Antibody Fv design against a DUF7718 domain-containing protein from Candidatus Hakubella thermalkaliphila

Target sequence: MPTQEKWTNRLTHQDRIEVRITKRGKEVLHFSVQYLAEMAGDWKPIMRYDTAHGGPHMDISRPDGTAERRWLKISDPGVALNYAISDIQERWESYRAEYERGRRLK

Starting heavy (HC) and light (LC) chains, each numbered sequentially: VH: EVQLQESGPGLAKPSQTLSLTCSVTGSSNFFDSWNWIRKFPGNKLEYMGYIRGQGYPYYNPSLKSQISITRDTSKNHYYLQLNSVTTEDTATYYCARANPVKPGLDVWGTGTTVTVSS VL: DIVLTQSPASLPVSLGQRATISCRASKSVEKYSTLYLHWYQQKPGQPPKPLIYLASKLQSGVPARFSGSGSGTDFTLNIHPVEEEDAATYYCQHSGSGPYTFGGGTKLEIK

Computed backbone of the complex, before any changes:
Amino acid sequence: MPTQEKWTNRLTHQDRIEVRITKRGKEVLHFSVQYLAEMAGDWKPIMRYDTAHGGPHMDISRPDGTAERRWLKISDPGVALNYAISDIQERWESYRAEYERGRRLK
Amino acid sequence: EVQLQESGPGLAKPSQTLSLTCSVTGSSNFFDSWNWIRKFPGNKLEYMGYIRGQGYPYYNPSLKSQISITRDTSKNHYYLQLNSVTTEDTATYYCARANPVKPGLDVWGTGTTVTVSS
Amino acid sequence: DIVLTQSPASLPVSLGQRATISCRASKSVEKYSTLYLHWYQQKPGQPPKPLIYLASKLQSGVPARFSGSGSGTDFTLNIHPVEEEDAATYYCQHSGSGPYTFGGGTKLEIK
């Protein structure tokens, strides 16, 4: 029987990772890993990895409301989950900076 | 089959900027990382940083003030720049690939030795 | 930074015997139930050759006489039986939290 887990990793008072996982035993079935940043009093989704829409993919949000999607081309959701968490933990400052750069150009 | 080859100046003088190129042949995945590692004369290995398909480099904090890692996707080249070098930067420099499925460094270049001396 | 401490620094071993190389991490290299600890072999004049990834998984083309194990912060590379071609320096490396680091190396010598 599938179970759901949810947790938040607070990177700073203005930056967090939200993780949602659907599992059967130790097997990861689905996940969502999202980096959110607080800007001007609002929490903005900066980028997300999830398994919706037919498999693991990454979405990078832009200030104009568009997003760039890249497919991981990995069939094992557990491998994709570990990659997603590691990528955000290592790169969140860069993802934030690029989003902020896009806000200035608007 | 992915193959990597480093190239560089061989010699540099203190205070100069060191520039190295990693030339990659074969297929690559957007989510692969292209890593730089150096081996000092005492056989100690130091991880320097990486870049991925997004184009956002990650730097070892100990090098953050000196290092720049960039790419040219049209040439499938990856670049390392190290500013203001000293004799302590004498090393053999490697580029190496990691991928999401096997996150170790699974393909390495042959290495390029750089000596920094006056 | 996570410090990886390898022991011994030098390991003489007879052909056909077992070589055991230890790598101890100053902090856990586990991320979400996966151990991000890798092993490499390096011979003079050559780049490092990947041996084991994720603590215990053999890289392609690596003979079964190589094995890796560990948990938490303590990791082991075993070579059994040791063959002439195994004379090399062995490094552990983590891709866990913070900057990736390497162990100081273990030189395996055939006596």

All structures and outcomes here are computed, and none has been confirmed by experiment.

Round 1. HC V101D is computed to be strongly favorable. In CDR-H3, valine only grazes target I74 and V79, whereas aspartate rests against I74 and hydrogen-bonds to target S75, including its backbone. This loop appears to offer polar partners that valine cannot use. HC P103 also gains contact with target V79, and the swap enters the parent sequence.

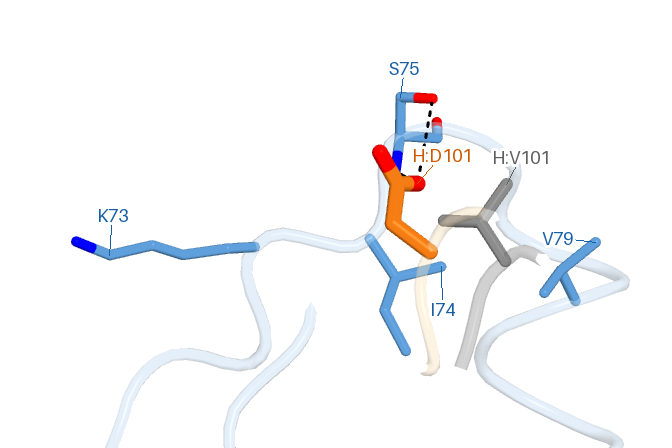
HC V101D beside target K73, I74, S75 and V79, with the old side chain gray, the new one orange and the target's residues blue. In every panel, a dashed line is a polar contact in that particular model; the text follows the consensus of the predictions, so the two can differ.

Round 2. HC R52H + LC S33E is heavily disfavored by the calculation. In the parent sequence, R52 of CDR-H2 forms a salt bridge with target D87 and a hydrogen bond with Y83, while S33 of CDR-L1 touches target K26. The variant cannot be placed reliably. Shorter, mostly neutral histidine probably gives up the salt bridge, but either swap could be responsible.

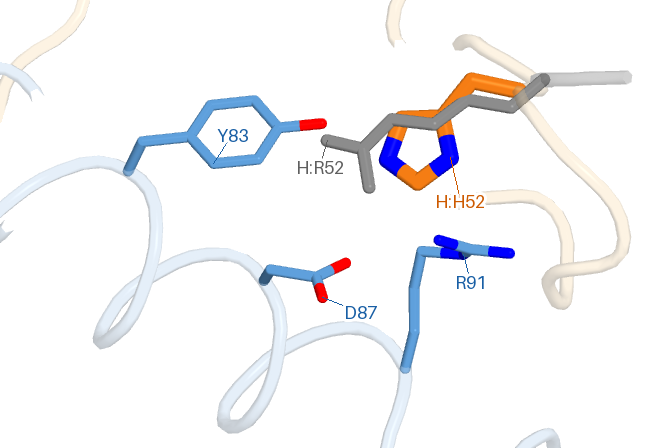
HC R52H laid onto the parent's pose, near target Y83, D87 and R91.

Round 3. HC D101V + LC K31F is expected to be a much weaker binder. Valine touches target K73 and I74 but forfeits the hydrogen bonds to S75. In CDR-L1, phenylalanine trades a backbone hydrogen bond to target N82 for wider contact with L81, N82 and I85. Undoing round 1 is the likely cost, which leaves the value of K31F open.

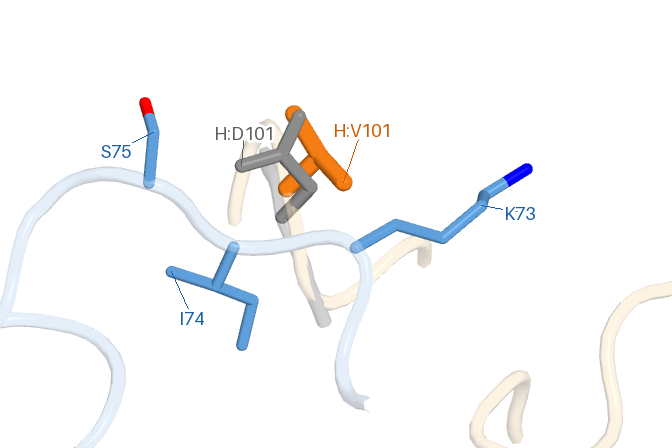
HC D101V beside target K73, I74 and S75.

Round 4. LC Y36V is computed to be very unfavorable. This CDR-L1 tyrosine lies against target N82 and hydrogen-bonds to it, while valine hardly reaches it. LC K31 also loses packing with N82, and LC Y32 leaves target E5. The position seems to need reach and a polar tip.

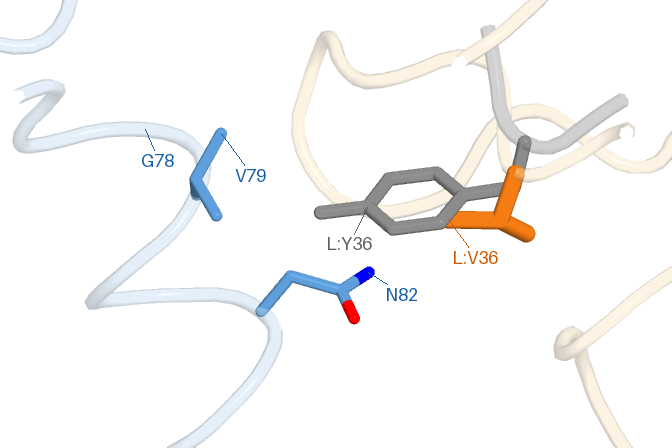
LC Y36V near target G78, V79 and N82.

Round 5. The calculation strongly disfavors HC F30Y + HC D101V. Tyrosine keeps the CDR-H1 phenylalanine's contacts with target M58 and R70, with no new bond from its hydroxyl. Valine again loses the bonds to target S75, the more plausible cause, although F30Y is not tested alone.

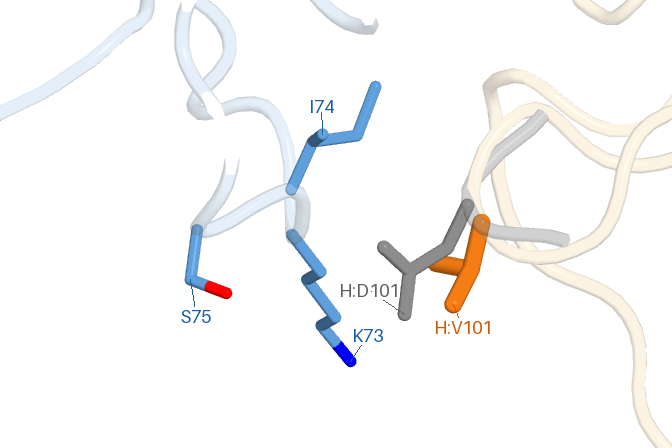
HC D101V next to target K73, I74 and S75.

Round 6. HC R52F is expected to be a far weaker binder, and the model finds no dependable placement for it. Phenylalanine can reproduce neither arginine's salt bridge to target D87 nor its hydrogen bond to Y83. As a lone swap, it suggests that bulk cannot replace this polar, charged group.

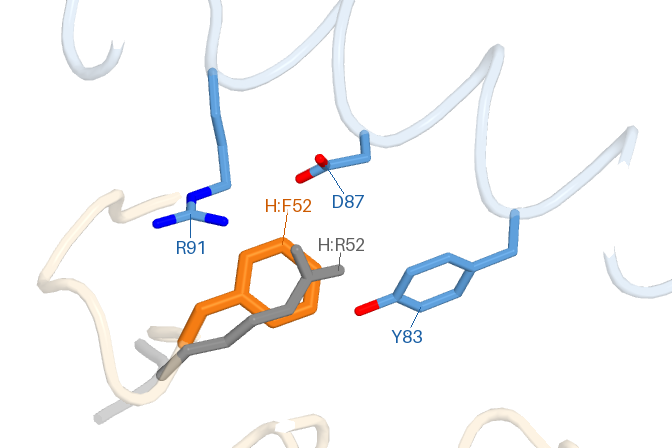
HC R52F superimposed on the parent's pose, with target Y83, D87 and R91.

Round 7. HC N29D + LC G96L is favored by the calculation. In CDR-H1, aspartate turns a glancing contact with target K73 into a salt bridge. In CDR-L3, glycine has no steady partner, while leucine's backbone hydrogen-bonds to target N82 and S86, perhaps because the loop is less flexible. LC Y32 shifts from target E5 toward V28, G78 and I85. Neither swap can be credited separately, and both join the parent sequence.

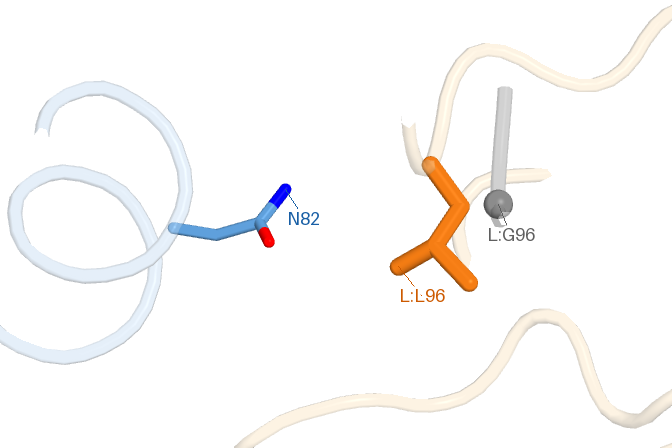
LC G96L beside target N82.

Round 8. HC F31R + HC Y50H is computed to be sharply unfavorable. F31 of CDR-H1 nestles among target M58, R70, W71, L72 and Y83; arginine keeps only L72 of these, adding K73 and hydrogen bonds to their backbone. In CDR-H2, histidine bonds to target R91 but drops tyrosine's bond to E90, and HC Q54 loses its bonds to target R91 and Y95. Both the vacated hydrophobic patch and the disturbed polar network may contribute.

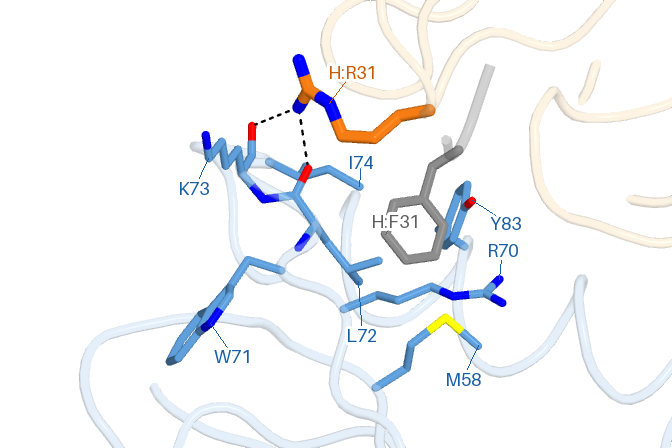
HC F31R among target M58, R70, W71, L72, K73, I74 and Y83.

Round 9. HC Y56W + LC G98I is expected to be a weaker binder. In CDR-H2, tryptophan stays against target R91, S94 and E98 but loses Y95 and the backbone bond to R91. In CDR-L3, isoleucine touches target E90 without glycine's backbone bond, and LC Y100 loses E90 too. Extra bulk at either site may displace these bonds.

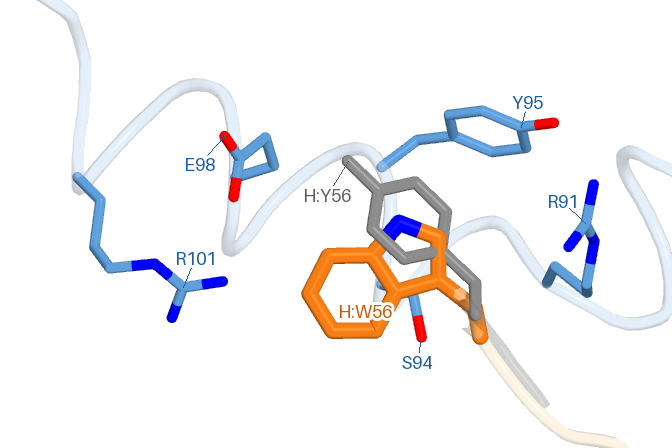
HC Y56W near target R91, S94, Y95, E98 and R101.

Round 10. LC K31F + LC Y36Q is computed to be favorable. Lysine, by now scarcely touching target N82, gives way to a ring that covers L81, N82 and I85. Glutamine hydrogen-bonds to N82, where the tyrosine in this parent only makes contact, and LC E30 gains a salt bridge to target K26. Hydrophobic cover beside a polar partner plausibly suits this helix, and the result points further to D101V as the cost in round 3. Both swaps pass into the parent sequence, their separate shares unknown.

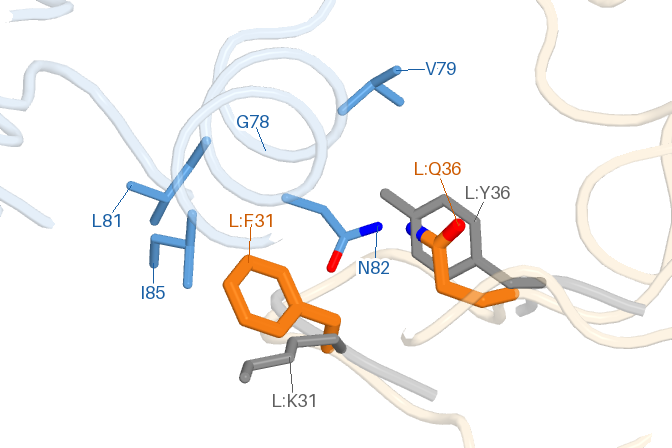
LC K31F + LC Y36Q with target G78, V79, L81, N82 and I85.

Round 11. LC S97T is computed to be about neutral. Serine in CDR-L3 only brushes target E90, and threonine just as lightly brushes Q89 and E90. The added methyl seems to have little to engage, and the parent sequence keeps serine.

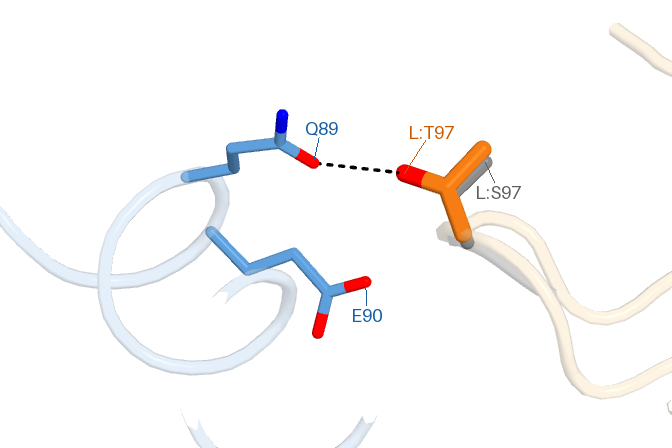
LC S97T near target Q89 and E90.

Round 12. HC Y50R + HC Y58L is strongly disfavored by the calculation. Arginine replaces tyrosine's hydrogen bond to target E90 with a salt bridge, and leucine, also in CDR-H2, preserves contact with E90. However, position 50 leaves target R91, and HC Q54 loses its bonds to R91 and Y95, as in round 8. Another positive charge near HC R52 and target R91 may unsettle the loop, though the lost ring at 58 could also matter.

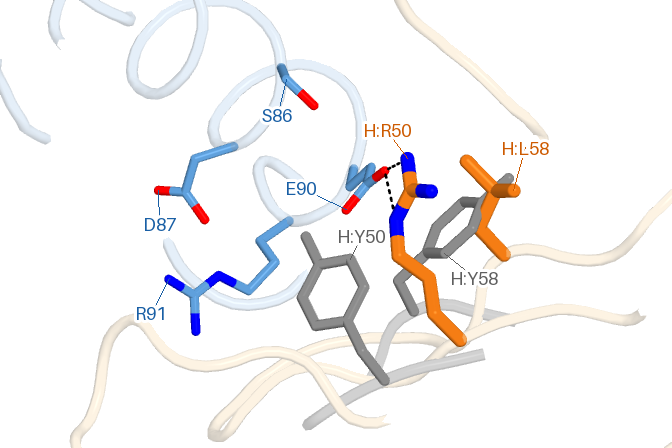
HC Y50R + HC Y58L with target S86, D87, E90 and R91.

Round 13. HC R52E is expected to be a much weaker binder, with no trustworthy pose. Glutamate would remove arginine's like-charge proximity to target R91, but would put an acid near D87 in place of the salt bridge. Together with histidine and phenylalanine, it suggests that pairing with D87 matters more.

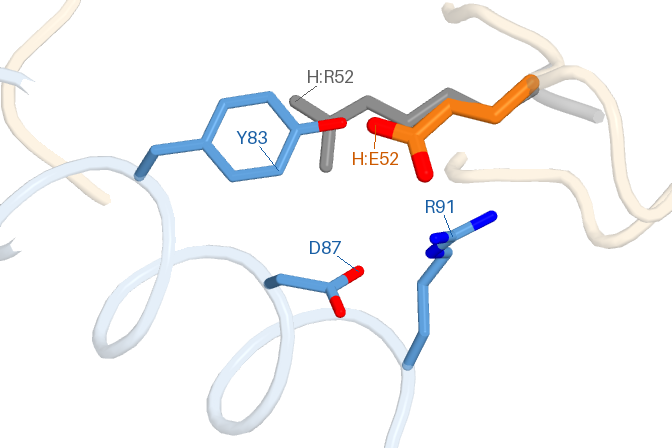
HC R52E overlaid on the parent's pose, near target Y83, D87 and R91.

Round 14. HC F31L + HC D101V is computed to be highly unfavorable. Leucine retains target L72 and Y83, including the backbone bond, but falls short of M58 and R70. Valine once more gives up target S75. Since that reversal could explain the drop alone, leucine's own cost is uncertain.

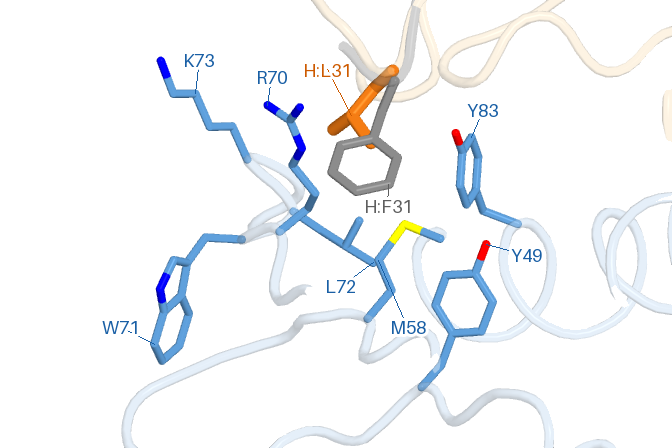
HC F31L among target Y49, M58, R70, W71, L72, K73 and Y83.

Round 15. The calculation heavily disfavors HC Y56V + LC F31M. Valine keeps target R91 and S94 but misses Y95, while methionine keeps target N82 and I85 but misses L81. Backbone bonds from LC S33 to target K26 and from LC S95 to N82 also vanish. Either lost ring may be costly; notably, the larger tryptophan at HC 56 also misses Y95, so shape may matter more than size there.

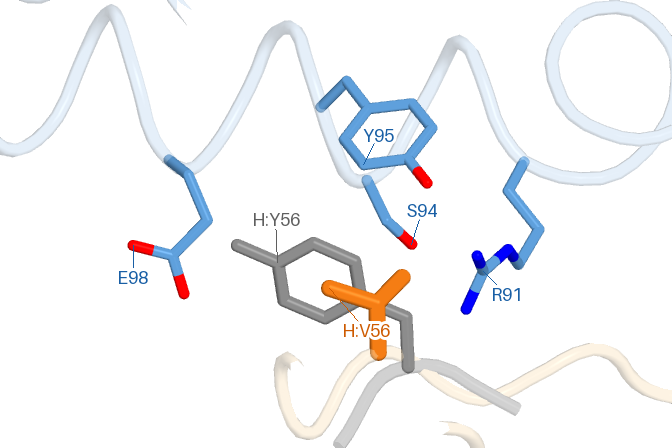
HC Y56V near target R91, S94, Y95 and E98.

Round 16. LC F31Q + LC Y32R is expected to be a far weaker binder. Glutamine bonds through its backbone to target N82 but uncovers L81 and I85. Arginine moves onto those residues and bonds to N82, abandoning tyrosine's contacts with target E5, I21, K23 and V28. LC E30 and S33 also lose bonds to target K26. The new polar bonds apparently cannot offset the lost aromatic packing and hold on the target's strands.

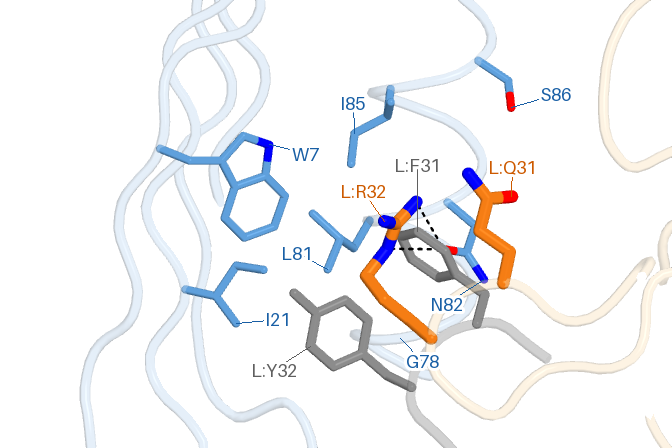
LC F31Q + LC Y32R with target W7, I21, G78, L81, N82, I85 and S86.

The best design is the parent sequence from round 10, carrying HC N29D + HC V101D + LC K31F + LC Y36Q + LC G96L. It has a confidently modelled interface and is expected to be a much stronger binder than the start.

Final sequence: VH: EVQLQESGPGLAKPSQTLSLTCSVTGSSDFFDSWNWIRKFPGNKLEYMGYIRGQGYPYYNPSLKSQISITRDTSKNHYYLQLNSVTTEDTATYYCARANPDKPGLDVWGTGTTVTVSS VL: DIVLTQSPASLPVSLGQRATISCRASKSVEFYSTLQLHWYQQKPGQPPKPLIYLASKLQSGVPARFSGSGSGTDFTLNIHPVEEEDAATYYCQHSLSGPYTFGGGTKLEIK

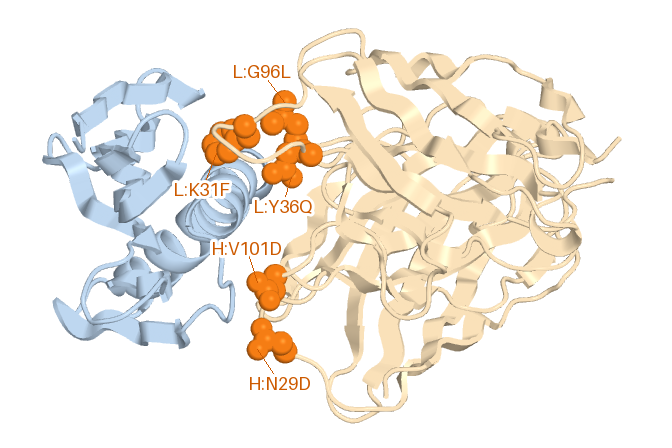
The final complex, with the target pale blue, the binder pale orange and side chains that differ from the start as orange spheres.

The predictions most clearly favor aspartate at HC 101 for target S75, arginine at HC 52 for target D87, and a long polar side chain at LC 36 for target N82. Evidence from paired swaps supports aromatics at HC 31 against target M58, R70, L72 and Y83, at LC 31 over target L81 and I85, and at LC 32 against the target's strands. It also supports tyrosines at HC 50 and 56 along the target's E90 to Y95 stretch. HC D29 and LC L96 are favored together, though their new contacts do not persist in the final model. The calculations argue against valine at HC 101 or LC 36, replacing HC R52 and, less certainly, adding bulk at LC G98 or trading interface rings for charged or smaller side chains.